Mutating a minibinder against a Leptospira helicase

Our target is the replicative DNA helicase of Leptospira interrogans.

Target sequence: MQSDSLYEPESEKAFLGFLLLKGADNLIDIPVAPEDFYVDLHRRVYRAIGDLVDKRITIDPVSVLNFLKENSLLKDEEKEFNYIYSLYRDTVVTQPLAYYAVRIKRFSERRMYSKILQESLELIRKEPGDNESVFNTVEKILPKFPET

Starting binder sequence: SETEQVVTVTDENGKKRRYKAKIKREGDTITVTLTDLKTKKESTVTIKEEDAIEKIEDDGVYFEVEKDGYKVVLFLKGDTLRLAVLKASQ

Backbone model:
């Protein structure tokens, strides 16, 4: 089960909590995009943080809340604010931001590879045509080995 | 000290209304005056330590109070004073 996991919400929580506690100065050179987060609310929070930084607005749970409200990006204001505030309240910073960033990116890449493999299986099962044509198409979409 | 900000409040019909919030802190009392930007009507909410759920982590202080089906939240850290108004879940 754990070795088959495609996400790690605790690393996402720690990453966002770090930013809420310590500010966004630590984002320089961190290659994590909102799309790398598995949890939908985490994606919305990180996108809000990026925009707040661009506007030079201080990052805290309420500034994030206000950005999300103003842009109609909350599904349940009270429940989602309570969650956002819990990221600030409950995070204990024990690792550098980059540590959590690496894990977020790792699982984001695993989800991408898993999706491509699933699409390849569907293509093999359902695409009409001769075997050479189908297998050539599958070969082109399979991921390459990442660099080491 | 006194600060101003614009906040958005979602009403019972899901429509957004904009308010100017004037926030004045005097001792243990925080007074928030909300002015509806369209109607210009004012409402005042007073927040005290005994009326709030407070969670202090490192330099941040969190306050909230419910009034008339809305939850007013305030976050104070350093020079920053942030306010939001939420529709309370029931």
């Amino acid at each position: 089960m754990q070795s088959d996991s495609l996400y790690e919400p605790e690393s996402e929580k720690a990453f966002l909590g770090f930013l809420l506690l310590k500010g966004a100065d630590n984002l320089i050179d961190i290659p994590v995009a909102p799309e790398d987060f598995y949890v939908d609310l985490h994606r919305r929070v990180y996108r809000a943080i990026g925009d707040l930084v661009d506007k030079r607005i201080t990052i805290d749970p309420v500034s994030v809340l206000n950005f999300l409200k103003e842009n109609s990006l909350l599904k349940d204001e009270e429940k989602e604010f309570n969650y956002i505030y819990s990221l600030y309240r409950d995070t204990v910073v024990t690792q550098p931001l980059a540590y959590y960033a690496v894990r977020i990116k790792r699982f984001s890449e695993r989800r991408m590879y898993s999706k491509i493999l699933q699409e390849s299986l569907e293509l093999i099962r359902k695409e009409p045509g001769d075997n050479e044509s189908v297998f050539n198409t599958v070969e082109k979409i399979l991921p390459k080995f990442p660099e080491t | 000290s006194e600060t101003e900000q614009v906040v958005t409040v979602t009403d019972e019909n899901g429509k957004k209304r904009r308010y100017k919030a004037k926030i004045k802190r005097e001792g243990d009392t925080i007074t928030v005056t909300l002015t509806d930007l369209k109607t210009k009507k004012e409402s005042t909410v007073t927040i005290k330590e005994e009326d709030a759920i407070e969670k202090i982590e490192d330099d941040g202080v969190y306050f909230e109070v419910e009034k008339d089906g809305y939850k007013v939240v305030l976050f104070l850290k350093g020079d920053t004073l942030r306010l939001a108004v939420l529709k309370a879940s029931q």

Every structure and every change in binding here is a computational prediction, and none has been confirmed by measurement.

We begin with Y62F, and what happens to predicted binding is that it goes down. The binder's Y62 packs against the target's F81 and Y85, whereas the mutant cannot be placed reliably. Only a hydroxyl is removed, and the contacts do not explain why it matters.

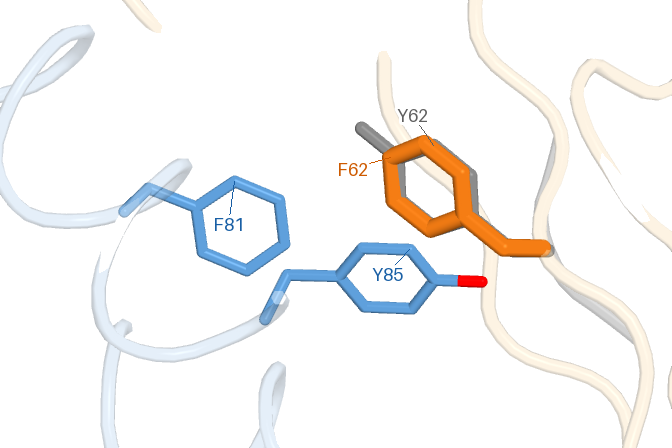
Y62F beside target F81 and Y85, with the old side chain gray, the new one orange and target residues blue. The close-ups each come from a single predicted structure, whose polar contacts are dashed; the discussion ignores those that don't recur across predictions.

In our computational screen, L83Y is predicted to weaken binding. The binder's L83 hydrogen-bonds through its backbone to the target's N66. With tyrosine the complex becomes uncertain, perhaps because the bulky ring disturbs this strand.

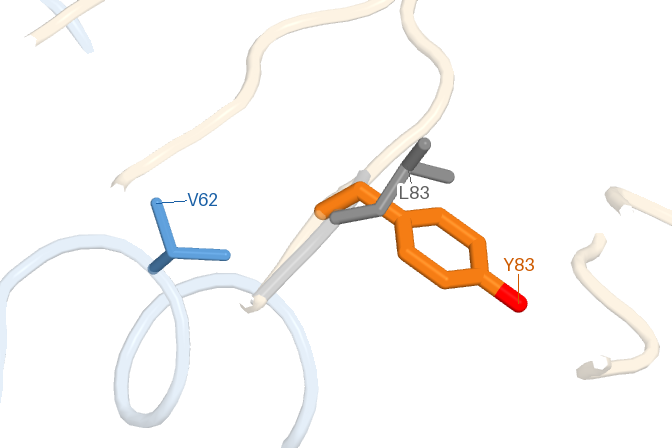
L83Y near target V62.

With F75R, the modelled binder appears to bind much less tightly. Its F75 rests on the target's D60, P61, V62 and Y88, and arginine gives no dependable complex. This largely nonpolar patch probably suits a ring better than a charged chain, despite the aspartate.

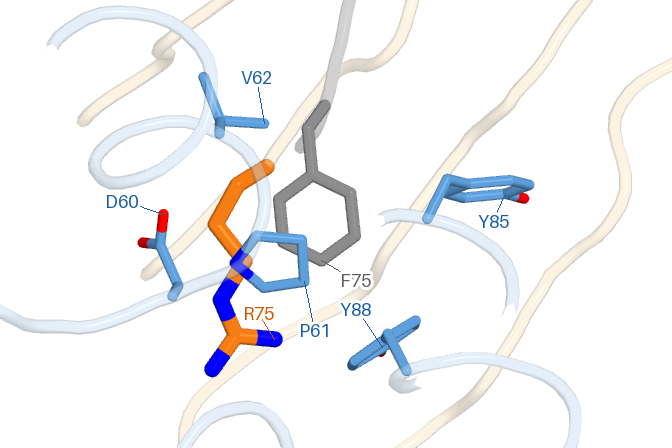
F75R with target D60, P61, V62, Y85 and Y88.

What happens with E54D is that predicted binding goes up. The binder's E54 has no steady partner, but aspartate packs against and hydrogen-bonds to the target's Y85 and forms a salt bridge with its R89. The shorter side chain seems to position the charge better. Although binder T8 and K16 lose some contact, this design becomes the parent.

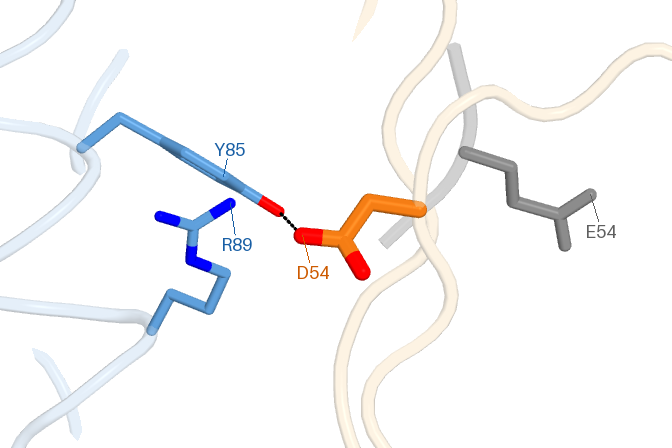
E54D with target Y85 and R89.

Tried on this new parent, Y62F is again predicted to weaken binding. The phenylalanine keeps the target's F81 and Y85 and also reaches its P61 and Y88, but binder R82 loses its hydrogen bond to the target's T58 backbone and its packing on D60. Local gains may be costing contacts elsewhere, and we keep tyrosine.

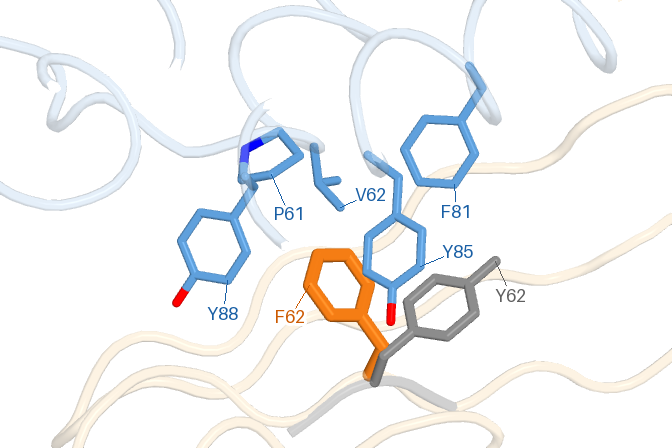
Y62F among target P61, V62, F81, Y85 and Y88.

With K77R, the binder appears to bind more tightly in the model. Its lysine only grazes the target's L21, while arginine hydrogen-bonds to the target backbone at L20 and I59. A guanidinium group offers more donors over a wider span, which plausibly lets it bridge them. We carry R77 forward.

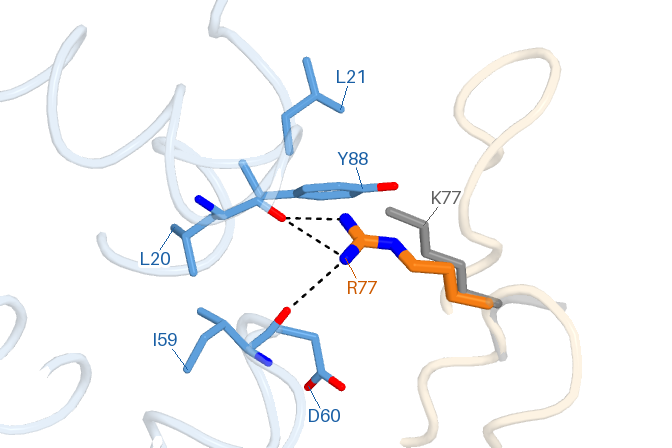
K77R with target L20, L21, I59, D60 and Y88.

Now take R77W, where predicted binding goes down sharply. Arginine's bonds to the target's L20 and I59 give way to an uncertain complex. A rigid indole with a single donor is probably a poor substitute for a long, flexible side chain.

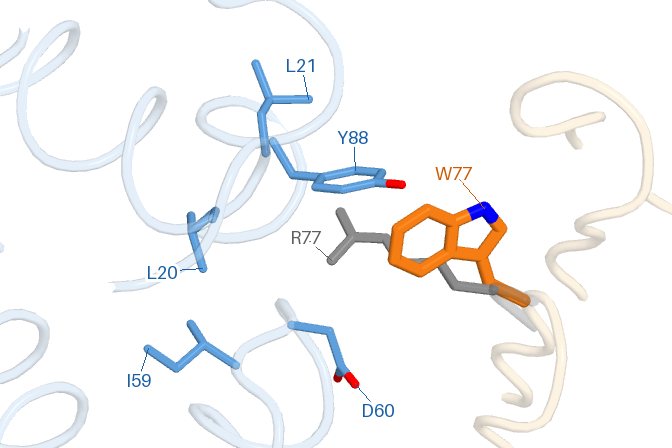
R77W with target L20, L21, I59, D60 and Y88.

Our screen predicts that A84Q weakens binding greatly. The binder's A84 packs on the target's L65, between binder residues whose backbones bond to the target's N66 and K69. Glutamine yields no reliable placement, suggesting there is little room here.

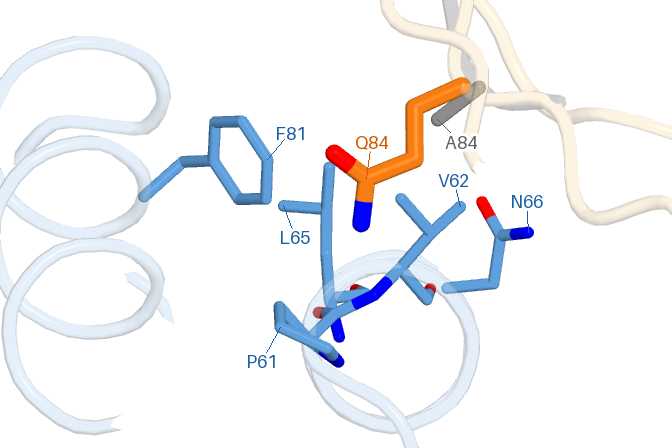
A84Q laid onto the parent's pose, with target P61, V62, L65, N66 and F81.

With A84V, the modelled binder also appears to bind far less tightly. Valine touches the target's V62 and N66 as well as L65, and binder R77 gains a bond to the target's L21 backbone, but binder L86 comes off L65. Since both polar and nonpolar replacements fare badly, size is the likely problem.

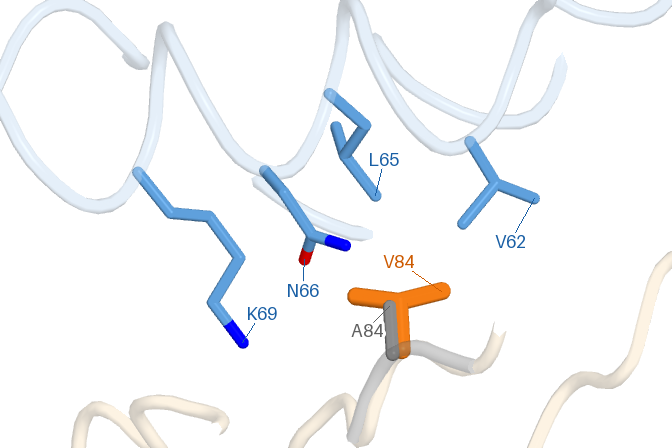
A84V with target V62, L65, N66 and K69.

What happens with D54L, V73L and K87I together is that predicted binding falls steeply. In the parent, D54 engages the target's Y85 and R89, V73 brushes its L65 and F81, and K87 brushes its E77 and E78. The mutant has no trustworthy pose. Leucine cannot make D54's hydrogen bond, but we cannot assign the loss to one mutation.

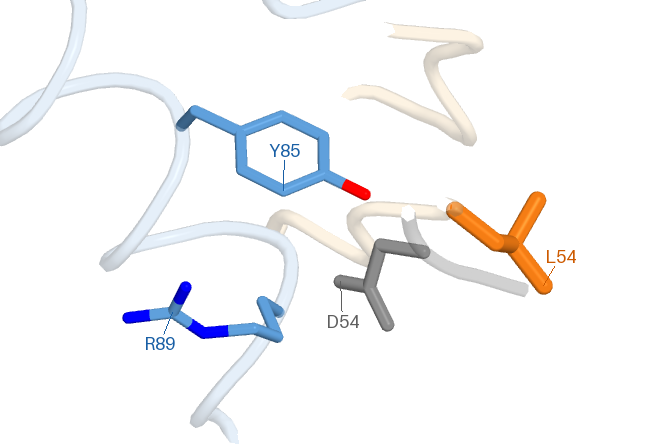
D54L laid onto the parent's pose, with target Y85 and R89.

I56M is predicted to leave binding about unchanged. Either side chain packs on the target's Y88 and R89, so this position seems to tolerate different hydrophobic shapes. The parent keeps isoleucine.

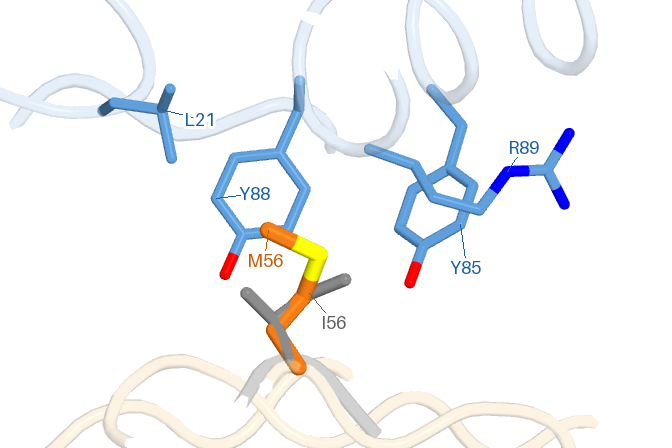
I56M with target L21, Y85, Y88 and R89.

With F63Y, the binder appears to bind more tightly in the model. Neither ring makes steady contact with the target, so the interface does not explain the gain, and any effect may lie within the binder itself. Y63 joins the parent.

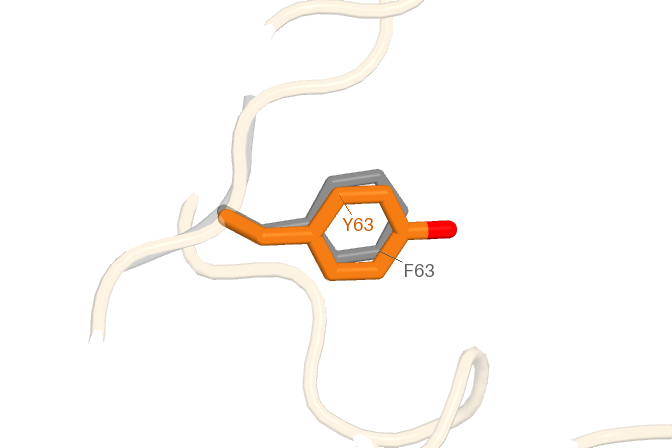
F63Y, with no target residue close enough to be drawn.

For F75L, predicted binding stays roughly put. Leucine keeps the target's D60 and Y88 but gives up P61, V62 and Y85. Meanwhile binder V73 picks up the target's F81, and binder R77 bonds to the target's L21 backbone, which may compensate. Recalling F75R, we can infer that nonpolar character matters more here than aromaticity. F75 stays.

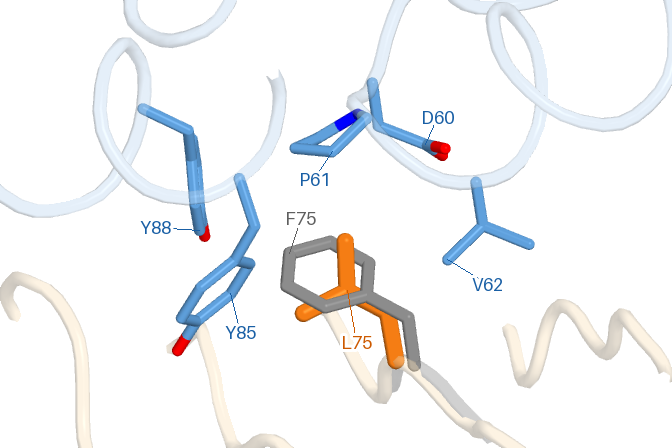
F75L with target D60, P61, V62, Y85 and Y88.

In the screen, L83V is predicted to make little difference to binding. The backbone hydrogen bond to the target's N66 survives, and valine, unlike tyrosine, adds no bulk. The parent is unchanged.

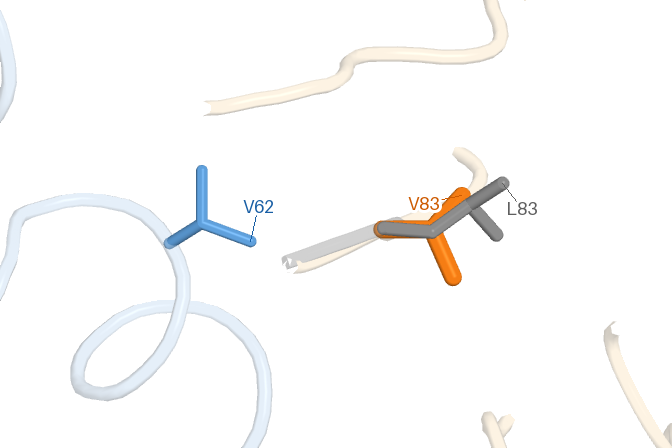
L83V near target V62.

With D54N, I56A and G60M, the modelled binder appears to bind much less tightly. Positions 54 and 56 lose their hold on the target's Y85, Y88 and R89. Methionine packs on that Y88, but the backbone hydrogen bond that glycine made there is gone, and binder D59 and F75 also lose packing. This whole patch seems to loosen, though the mutations' shares cannot be separated.

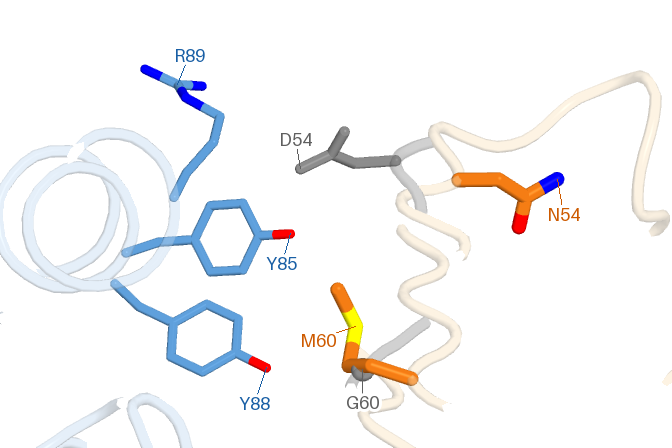
D54N and G60M with target Y85, Y88 and R89.

What happens with E57H, R82S and L83V is that predicted binding holds about level. Where the binder's loop residue E57 has no steady partner, histidine packs on the target's L21 and Y88 and bonds to its backbone at Y88 and R89. Serine trades arginine's salt bridge with the target's D60 for a hydrogen bond and loses the T58 backbone, while V83 loses the bond to the target's N66. Binder V6, R18 and D59 gain contacts. Gains and losses may cancel, and we keep the parent.

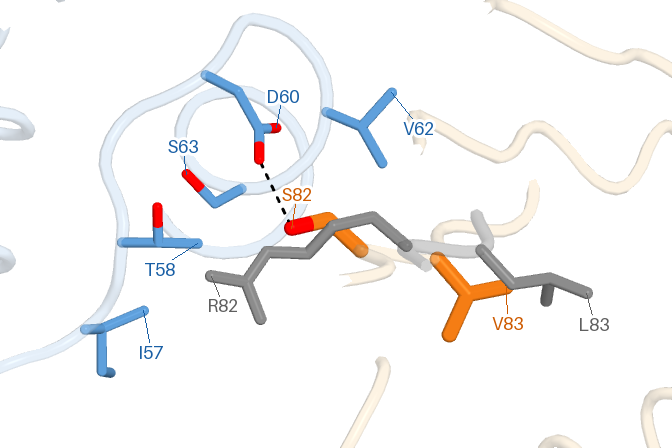
R82S and L83V with target I57, T58, D60, V62 and S63.

T8R is predicted to weaken binding. Arginine keeps the backbone bond to the target's K69 and adds a salt bridge and a hydrogen bond with its E70, but binder T10 loses its bond to the target's E77. The new charge pair may not repay that disturbance.

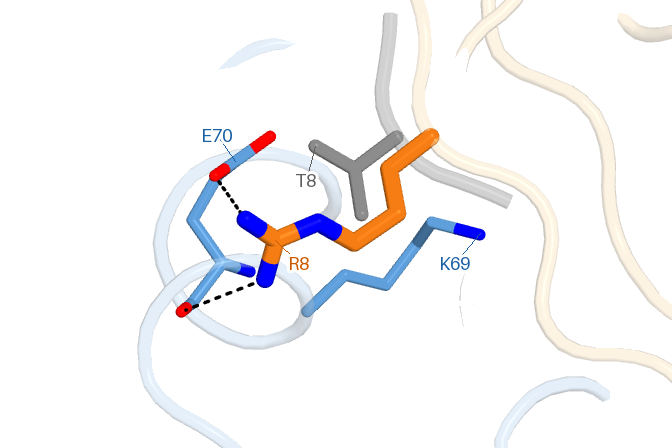
T8R with target K69 and E70.

With E57H, Y62F and L83V, the binder appears to bind less tightly in the model. Histidine again engages the target's L21, Y88 and R89, while positions 62 and 83 keep their partners. However, binder D59 leaves the target's Y88, and binder F75 leaves its Y85. Given its earlier results, Y62F is the natural suspect, although this design does not isolate it.

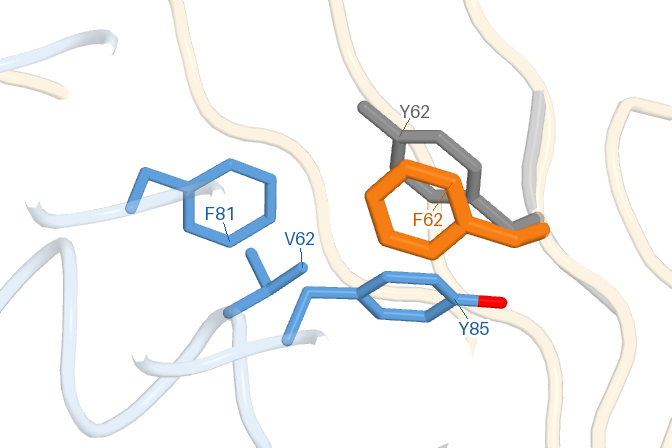
Y62F with target V62, F81 and Y85.

What happens with I53V, E57H and G60T is that predicted binding goes up. Position 53 has no steady target contact before or after. Histidine packs on the target's L21 and Y88 and bonds to its backbone at Y88 and R89. Threonine both packs on and hydrogen-bonds to that Y88, where glycine offered only a backbone bond. Binder R77 shifts from the target's L20 and I59 to its L21 backbone and Y88, while binder D59 lets go of Y88. Gathering around this tyrosine plausibly helps, but the credit belongs to the set, which we keep.

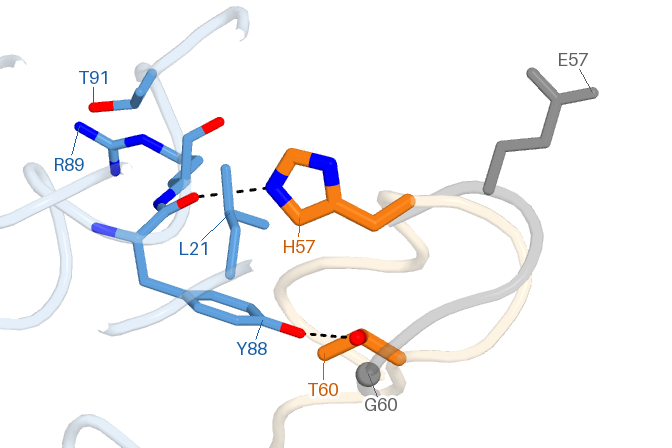
E57H and G60T with target L21, Y88, R89 and T91.

That design is the best overall. It carries I53V, E54D, E57H, G60T, F63Y and K77R, and is predicted to bind far better than the start, with a confidently modelled interface.

Final binder sequence: SETEQVVTVTDENGKKRRYKAKIKREGDTITVTLTDLKTKKESTVTIKEEDAVDKIHDDTVYYEVEKDGYKVVLFLRGDTLRLAVLKASQ

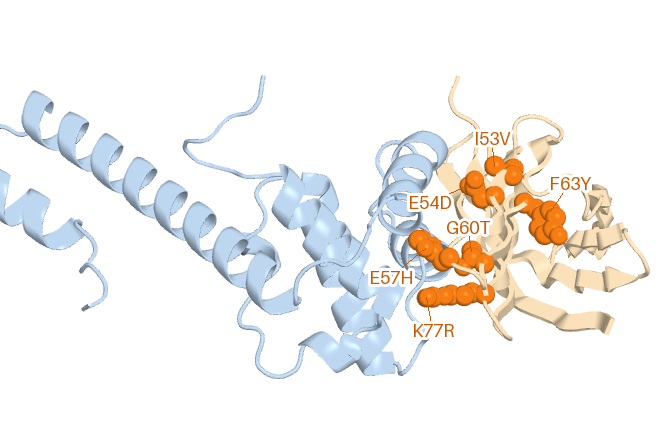
The final complex, with the target pale blue, the binder pale orange and the side chains that differ from the start as orange spheres.

So what does this target want? The predictions favor covering its aromatic F81, Y85 and Y88 with tyrosine at binder position 62 and nonpolar side chains at 56, 73, 75 and 86. Around that patch they favor well-placed hydrogen-bonding groups: aspartate at 54 for the target's Y85, arginine at 77 for the backbone near its L21, and, as part of a set, histidine at 57 and threonine at 60 for its Y88. Tyrosine at binder position 63 is favored without an evident contact.

The binder's strand from 82 to 87 seems to need a close approach, with backbone bonds to the target's N66, K69 and E77, and alanine at 84. Binder R82 and K71 keep salt bridges to the target's D60 and E78. The predictions disfavor enlarging binder position 84, a large ring at 77 or 83, arginine at 8 or 75, and removing the hydroxyl at 62. They also caution against trusting a new contact before checking what the rest of the interface gives up.